Reshaping a minibinder against a PaaI family thioesterase

The target is a PaaI family thioesterase from Pseudomonadota.

Target sequence: MVGSPANLLNDRENVSIRDTIDRLNKHQPPCLTALNGPTEEINLEDKTALMSYTIPLDFCHSGNVVQGGFVASMLDAAMSHAVFANIENTTAVLTLELKVSYLAASLAGPFTAEGKIIRAGRSIAFLDGKLFNEQGELTATASSTGKIILAKTI

Starting binder sequence: SSHFRFARLFSTEAVEVLLRIARFLLENPDASKSEVLALFERYAEEYGVSDPEELIDLKDLVEIFHDWSGDREKIEEIARALERILAAR

Backbone model:
């Protein structure tokens, strides 16, 4: 029997996911270069993207507490990257509304942000985000609505 | 908590169309997608919604409202958010 179906699907799925992550990290918008936030993982079934960040003291307002606007920035990028990763031909995601709940202090250093597509049509997306510190504690959540801009064809 | 306040970026006419669709879905949760889209077309004409970009976004939202129509509480929350937007104008 030529390769088990499970093995073949895993190998092809992993290559496609890796190619997507490489593309997203190769073509980062300038704000992600400033935040140093590469995409680490995507999940096509759950419609998620995971971003990693290392936030320096430059983004803090009080000792080592990250300013809330930069917390929001990490979450917004993760949510938009869930769209970039899971909807082909997306060239931009324009945030129409962003709501952030700050649950604990976000201290300078490593973070993981998860963006998730809750529901997306052809032009409107509803998105959720979660931000975790180095210890895996949830420090903030977000929800947003975005307008999807697709590449024009023909 | 409602995150539908982005709809204030739409024209008043567009918000009124969305509100009528939401109210229809509350009274007719078993309505088909084609029936709801037909109503959207009629309401958009009735209220004079003519901007092509706005119509594209509204059609997408109407389809999403239909997908959510089995969740009465969610449609009620949307309707309340749209009502608040109209009341503020």
């Amino acid at each position: 029997m030529v390769g088990s179906p499970a093995n073949l699907l895993n190998d092809r799925e992993n290559v496609s996911i890796r190619d997507t992550i490489d593309r997203l990290n190769k073509h980062q918008p300038p704000c992600l270069t400033a935040l140093n936030g590469p995409t680490e993982e995507i999940n096509l079934e759950d419609k998620t993207a995971l971003m990693s960040y290392t936030i320096p003291l430059d983004f803090c307002h009080s000792g080592n507490v990250v300013q809330g606007g930069f917390v929001a920035s990490m979450l917004d990028a993760a949510m938009s990257h869930a769209v970039f990763a899971n909807i082909e031909n997306t060239t931009a995601v324009l945030t129409l509304e962003l709501k952030v709940s700050y649950l604990a202090a976000s201290l300078a250093g490593p973070f993981t942000a998860e963006g998730k597509i809750i529901r997306a049509g052809r032009s409107i997306a509803f998105l959720d985000g979660k931000l975790f510190n180095e210890q895996g504690e949830l420090t903030a959540t977000a929800s947003s609505t975005g307008k999807i801009i697709l590449a024009k064809t023909i | 908590s409602s995150h539908f306040r982005f709809a204030r970026l739409f024209s008043t006419e567009a918000v009124e169309v969305l509100l009528r669709i939401a109210r229809f879905l509350l009274e007719n949760p078993d309505a088909s997608k084609s029936e709801v889209l037909a109503l959207f077309e009629r309401y958009a004409e009735e209220y004079g919604v003519s901007d092509p970009e706005e119509l594209i976004d509204l059609k997408d939202l109407v389809e999403i409202f239909h997908d959510w129509s089995g969740d009465r509480e969610k449609i009620e929350e949307i309707a309340r958010a749209l009502e608040r937007i109209l009341a503020a104008r």

Every structure and binding outcome here is computed, and none comes from a measurement.

Is binding impaired by the binder swaps R5→V, F6→I and L9→M?

Prediction: Yes, impaired, so the starting design remains the incumbent, the best so far. In its first helix, R5 and F6 make backbone hydrogen bonds to target E97, F6 nestles against target L96, E97, F126 and T145, and L9 leans on target L96. The variant has no reliable placement. Isoleucine may cover this patch less well than a flat ring, though any of the swaps could be responsible.

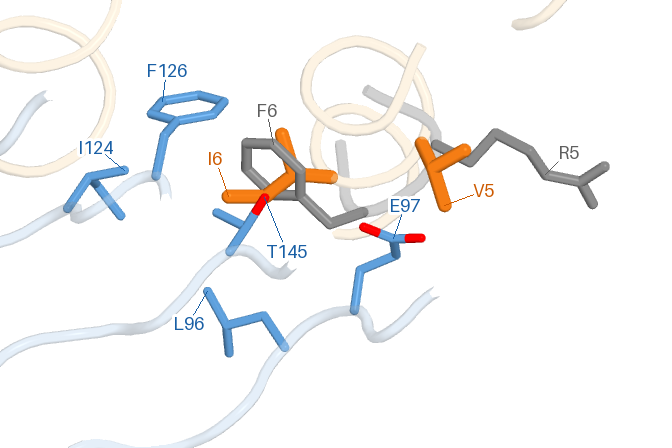
Binder F6→I and R5→V near target L96, E97 and F126, with old side chains gray, new ones orange and target residues blue. Dashes in these pictures mark polar contacts in a single prediction; the description keeps to bonds found in a majority of the models.

What is your verdict on F4→Y, D60→H and I64→E: a help, a hindrance, or neither for binding?

Prediction: A major hindrance. In the incumbent, D60 hydrogen-bonds to the backbone of target R122, S123 and I124, while F4 and I64 rest against target F126. The variant's pose is uncertain. Histidine probably cannot match a compact carboxylate at that loop, and glutamate brings charge to a nonpolar contact.

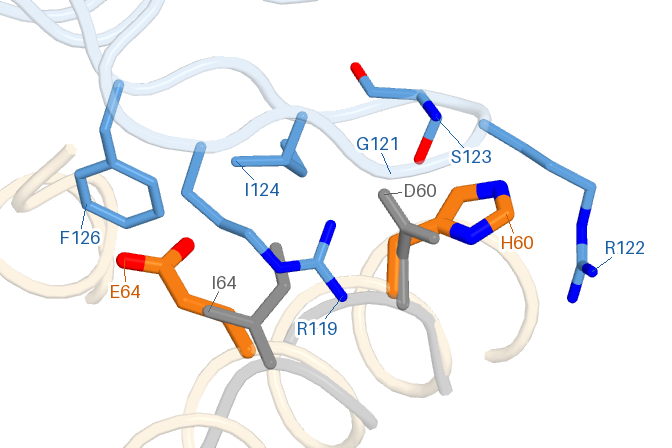
Binder D60→H and I64→E, overlaid on the earlier pose, with target R119, G121 to I124 and F126.

Would the binder bind better or worse after S1→N, D57→E and D60→E?

Prediction: Much worse. Binder S1 hydrogen-bonds to target K99, and binder D57 forms a salt bridge with target K147 and a hydrogen bond with target S123. After the swaps, no dependable complex emerges. Both acids keep their charge but grow longer, which suggests that reach matters, unless the change at position 1 is to blame.

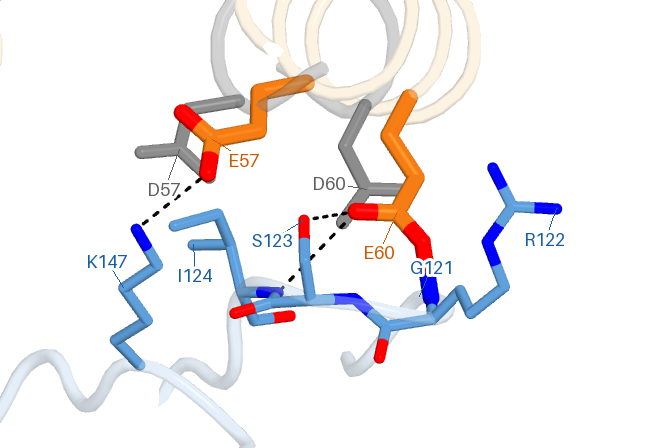
Binder D60→E and D57→E beside target G121 to I124 and K147.

Do D30→G and I56→Y strengthen the binder's hold on the target?

Prediction: Yes, they strengthen it, and this variant becomes the incumbent. Binder I56 only grazes target S123, whereas the broader tyrosine lies against it, and binder D60 gains a salt bridge with target R122. Binder position 30 sits in a loop with no lasting target contact either way. Tyrosine is thus the likelier contributor, although glycine could act through the fold.

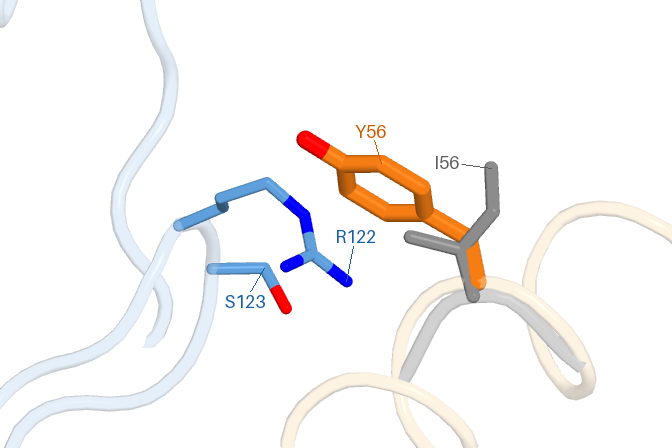
Binder I56→Y beside target R122 and S123.

Do F6→W, L9→Y and W68→I make this binder stickier to the target?

Prediction: No, far less sticky. Binder W6 keeps the backbone bond to target E97 but stops packing against target L96, while binder Y9 still meets L96 and adds a hydrogen bond to its backbone. In the binder's fourth helix, W68 covers target R119 and F126, but I68 merely brushes R119. Binder F4 also loses target F126, D60 loses a hydrogen bond to target S123, and D67 loses its salt bridge to target R119. Redistributing bulk appears to unsettle the wider interface.

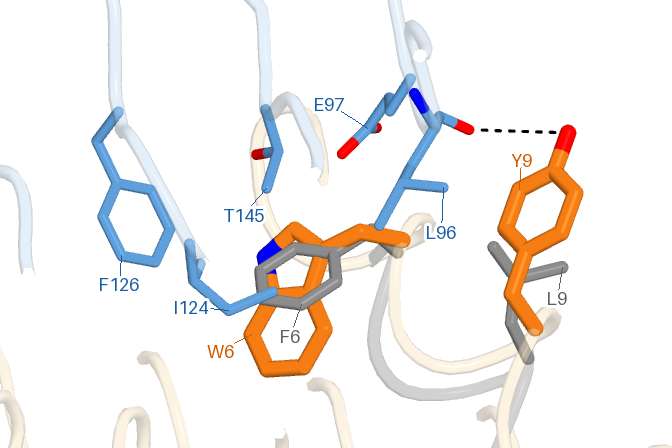
Binder F6→W and L9→Y near target L96, E97, F126 and T145.

Do E53→L, Y56→W and I64→V make this a weaker binder?

Prediction: Yes, weaker. Binder position 53 gives up a faint contact with target K147. Binder W56 lies against target R122 and S123 and makes a backbone bond to R122, and the smaller V64 still reaches target R119 and F126. Binder D60, however, loses its salt bridge to R122 and a hydrogen bond to S123. The helix may sit less snugly, but no swap is clearly at fault.

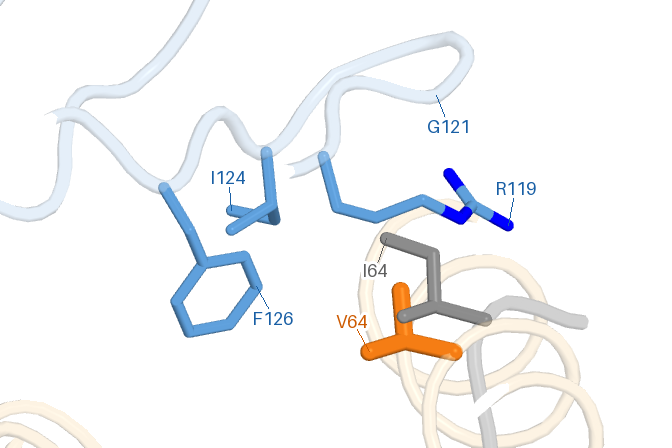
Binder I64→V among target R119, G121, I124 and F126.

Is binding impaired by D57→L, K59→W and I64→L?

Prediction: Yes, severely, and the variant finds no convincing pose. Leucine cannot reproduce the polar bonds from binder D57 to target S123 and K147, a plausible cost. Binder K59 only skims target R122, so it has little contact to lose, while different branching at position 64 may spoil the fit against target R119 and F126.

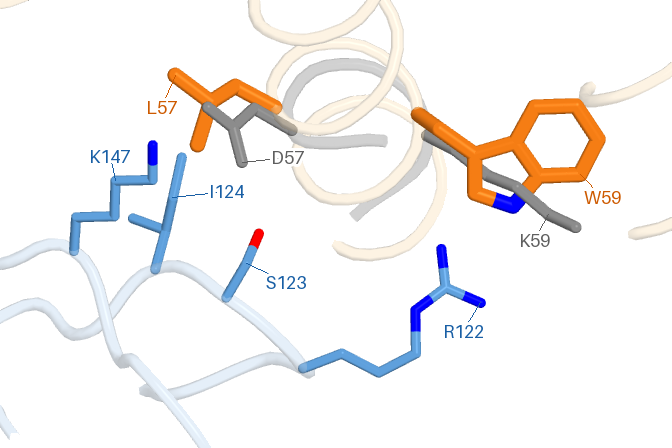
Binder D57→L and K59→W near target R122, S123, I124 and K147.

Are F6→Q and D60→T a help, a hindrance, or neither for binding?

Prediction: A serious hindrance. Binder F6 spreads over the target's strands and binder D60 grips its loop, and with both replaced the binder cannot be placed reliably. Glutamine offers no aromatic face, and threonine is neutral and branched, so either could account for the decline.

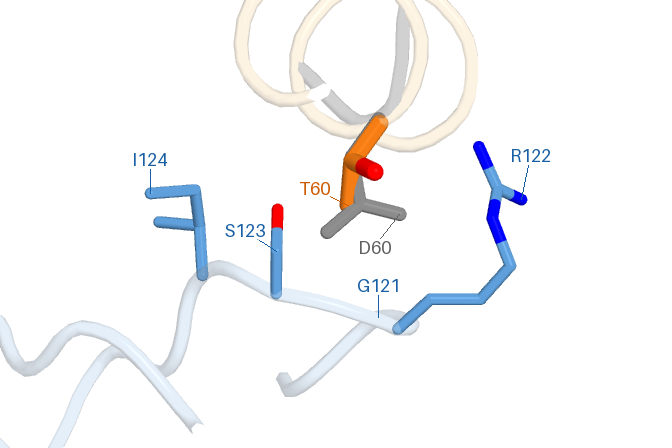
Binder D60→T, overlaid on the earlier pose, with target G121 to I124.

Would the binder bind better or worse after Y56→F, D60→N and D67→N?

Prediction: Far worse, with no trustworthy pose. These swaps largely preserve shape, but they remove a hydroxyl from the ring beside target S123 and the charges that pair with target R122 and R119. Asparagine at binder position 60 also replaces a hydrogen-bond acceptor with a donor, probably a poor match for the target loop's backbone NH groups.

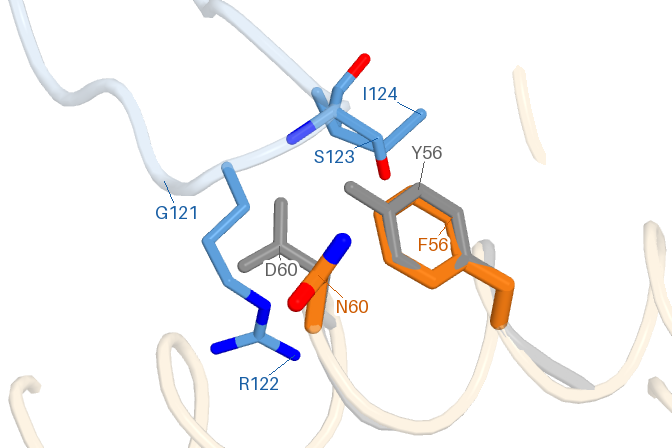
Binder D60→N and Y56→F, overlaid on the earlier pose, with target G121 to I124.

Do F4→L, Y56→R and D57→N strengthen how the binder holds on?

Prediction: No, binding gets much weaker. The incumbent sets the rings of F4 and Y56 against target F126 and S123, and pairs D57 with target K147. Where the variant sits is unclear. Adding a positive charge and removing a negative one near target R122 and K147 is likely unfavorable, and the missing rings may add to the cost.

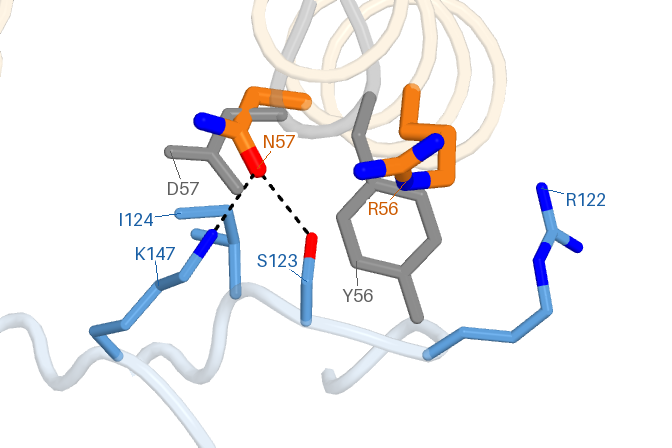
Binder D57→N and Y56→R near target R122, S123, I124 and K147.

Do S2→A and D60→P make this binder stickier?

Prediction: No, much less sticky, and no clear docking arrangement remains. Binder S2 has only glancing contact with target E97 and K99, so suspicion falls mainly on position 60. Proline removes the carboxylate that holds the target loop and may also bend the binder's fourth helix.

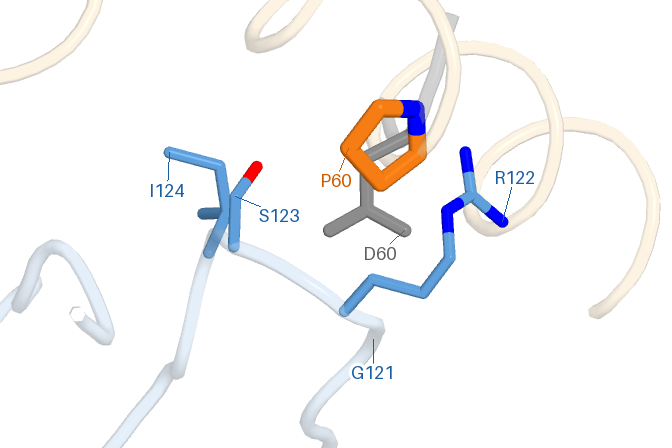
Binder D60→P, overlaid on the earlier pose, with target G121 to I124.

Do H3→L, R5→Y and L9→I make this a weaker binder?

Prediction: No, binding is about unchanged, and the incumbent stays. Binder L3 retains histidine's contact with target S143 and also touches target E97. Binder Y5 makes a backbone bond to E97, which R5 now hardly reaches, I9 still meets target L96, and F6 picks up target I124. The swapped positions seem tolerant, and added contacts need not improve a prediction.

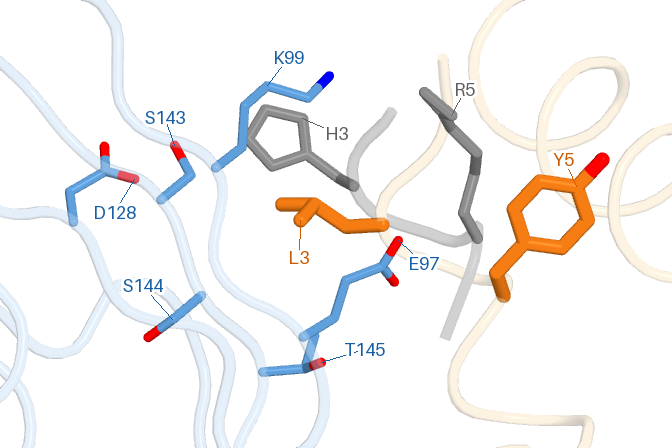
Binder H3→L and R5→Y near target E97, K99, D128 and S143.

Is binding impaired by D60→Y and W68→Q?

Prediction: Yes, heavily, and the binder's position becomes uncertain. Tyrosine is probably too bulky for the niche that binder D60 occupies beside target G121 and R122. Glutamine, meanwhile, lacks the broad ring that binder W68 lays over target R119 and F126. The two effects cannot be separated here.

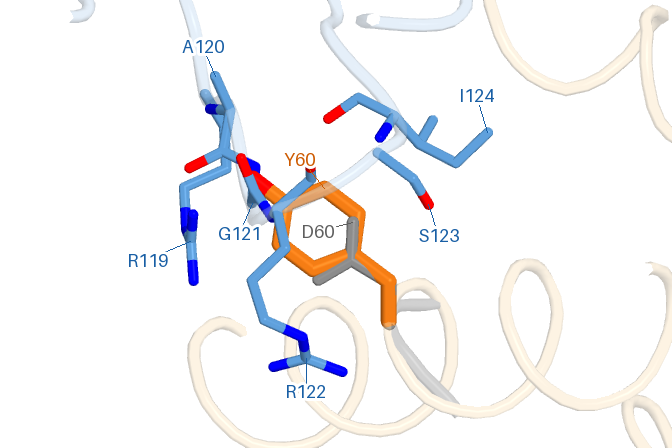
Binder D60→Y, overlaid on the earlier pose, with target R119 to I124.

What is your verdict on R5→G, A79→V and R84→E: a help, a hindrance, or neither?

Prediction: A help, and all three pass into the new incumbent. Binder G5 makes a backbone hydrogen bond to target E97, which needs no side chain, and binder H3 gains contact with target F126. Positions 79 and 84, in the binder's fifth helix, have no stable target contact before or after. Since Y5 makes a similar bond without an overall gain, the contacts explain this result only partly.

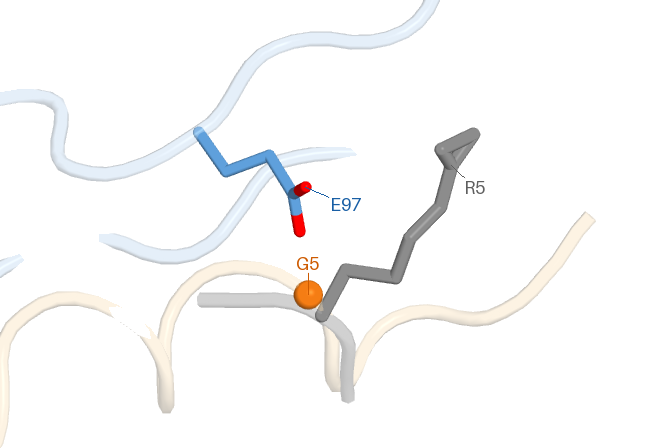
Binder R5→G beside target E97.

Would the binder bind better or worse after H3→R, D60→E and E63→D?

Prediction: Worse. Binder R3 trades histidine's contacts with target F126, S143 and T145 for a salt bridge with target D128. The acid at binder position 63 switches partners from target R122 to R119. Binder E60 still hydrogen-bonds to the target loop but no longer forms a salt bridge with R122. Its extra length may make the fit awkward, though this variant does not isolate that.

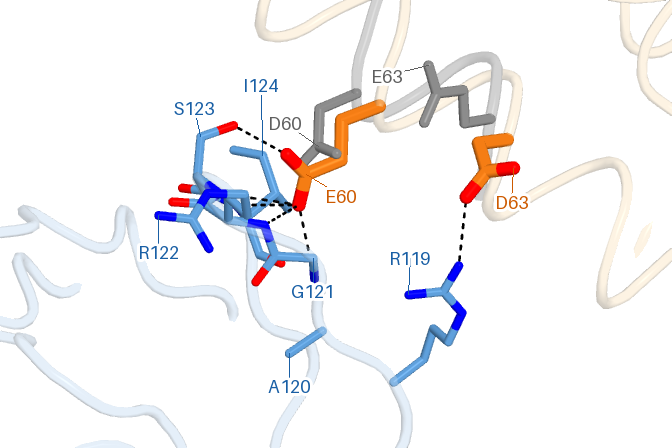
Binder D60→E and E63→D beside target R119 to I124.

Do H3→R, E63→L and D67→N strengthen the binder's hold?

Prediction: Yes, they strengthen it, making this variant the incumbent. Binder R3 again pairs with target D128. Binder L63 has no persistent target contact, N67 rests against target R119 without the former salt bridge, and both positions 60 and 63 lose their bridges to target R122. Those charge pairs therefore look dispensable. The new pair may supply the gain, and the comparison points to D60→E or E63→D as the previous variant's problem.

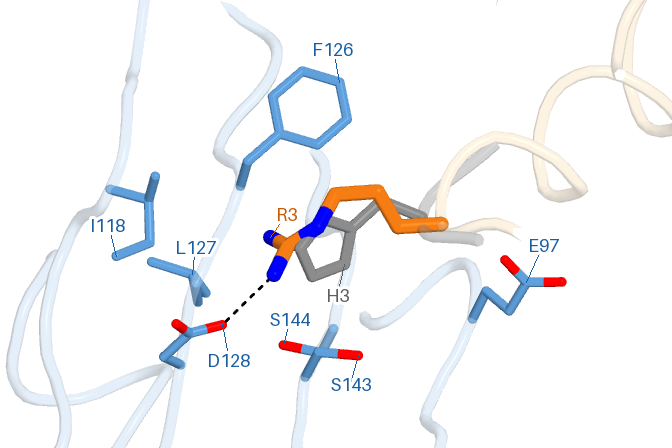
Binder H3→R near target E97, F126, D128 and S143.

Do F6→L, D57→Q and I64→L make this binder stickier?

Prediction: No, far less sticky, with no credible pose. The leucines stay hydrophobic, but may not reproduce the fit of binder F6 on the target's strands or of binder I64 against target R119, I124 and F126. Glutamine also removes the charge facing target K147. Shape, charge or both could be responsible.

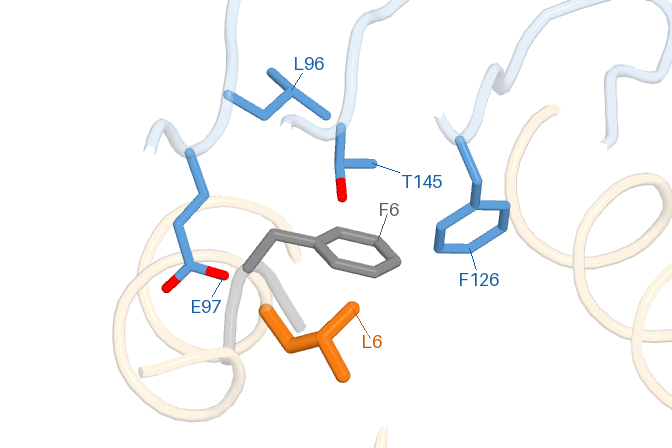
Binder F6→L, overlaid on the earlier pose, with target L96, E97, F126 and T145.

Do F6→V, L9→F and D60→E make this a weaker binder?

Prediction: Yes, much weaker, and the complex is poorly defined. Valine is probably too small to span target L96, F126 and T145 as binder F6 does. A ring at binder position 9, where leucine touches L96, does not rescue the variant, and the longer acid may again sit awkwardly at the target loop.

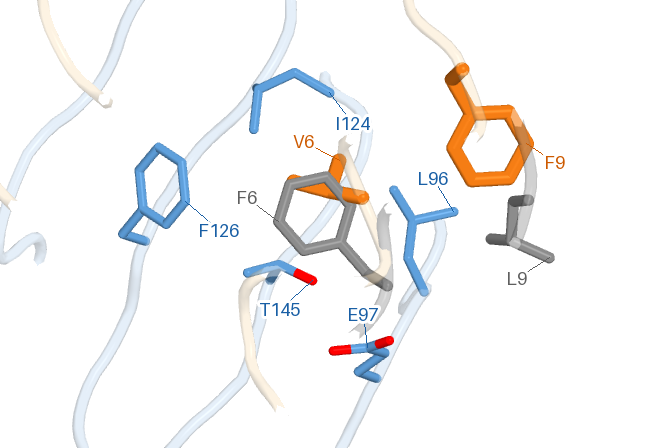
Binder F6→V and L9→F near target L96, E97, F126 and T145.

The best design overall carries H3→R, R5→G, D30→G, I56→Y, E63→L, D67→N, A79→V and R84→E. It is predicted to bind far better than the start, with a confidently modelled interface.

Final binder sequence: SSRFGFARLFSTEAVEVLLRIARFLLENPGASKSEVLALFERYAEEYGVSDPEELYDLKDLVLIFHNWSGDREKIEEIVRALEEILAAR

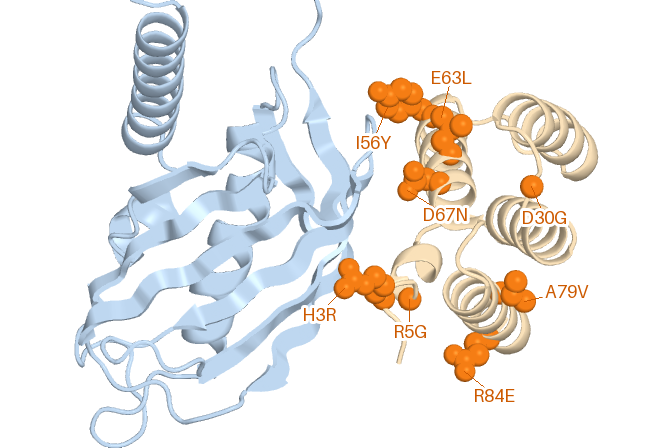
The final complex, with the target pale blue, the binder pale orange and side chains that differ from the start as orange spheres.

Against this target, the predictions favor short acids at binder positions 60 and 57: D60 to hydrogen-bond with the backbone of target R122 to I124, and D57 to engage target S123 and K147. On the target's strands they favor close-fitting nonpolar side chains, with binder F6 spanning target L96, F126 and T145, and binder F4, L61, I64 and W68 gathered around target F126. Leucine or isoleucine suits binder position 9.

Around that core, the favored design has tyrosine at 56 against target S123, arginine at 3 facing target D128, and glycine at 5, and it needs no acid at 63 or 67. The predictions argue against resizing or neutralizing D57 and D60, and against replacing F4, F6, I64 or W68, even with close relatives. Every variant that does so fares worse, although each carries other swaps that may share the blame.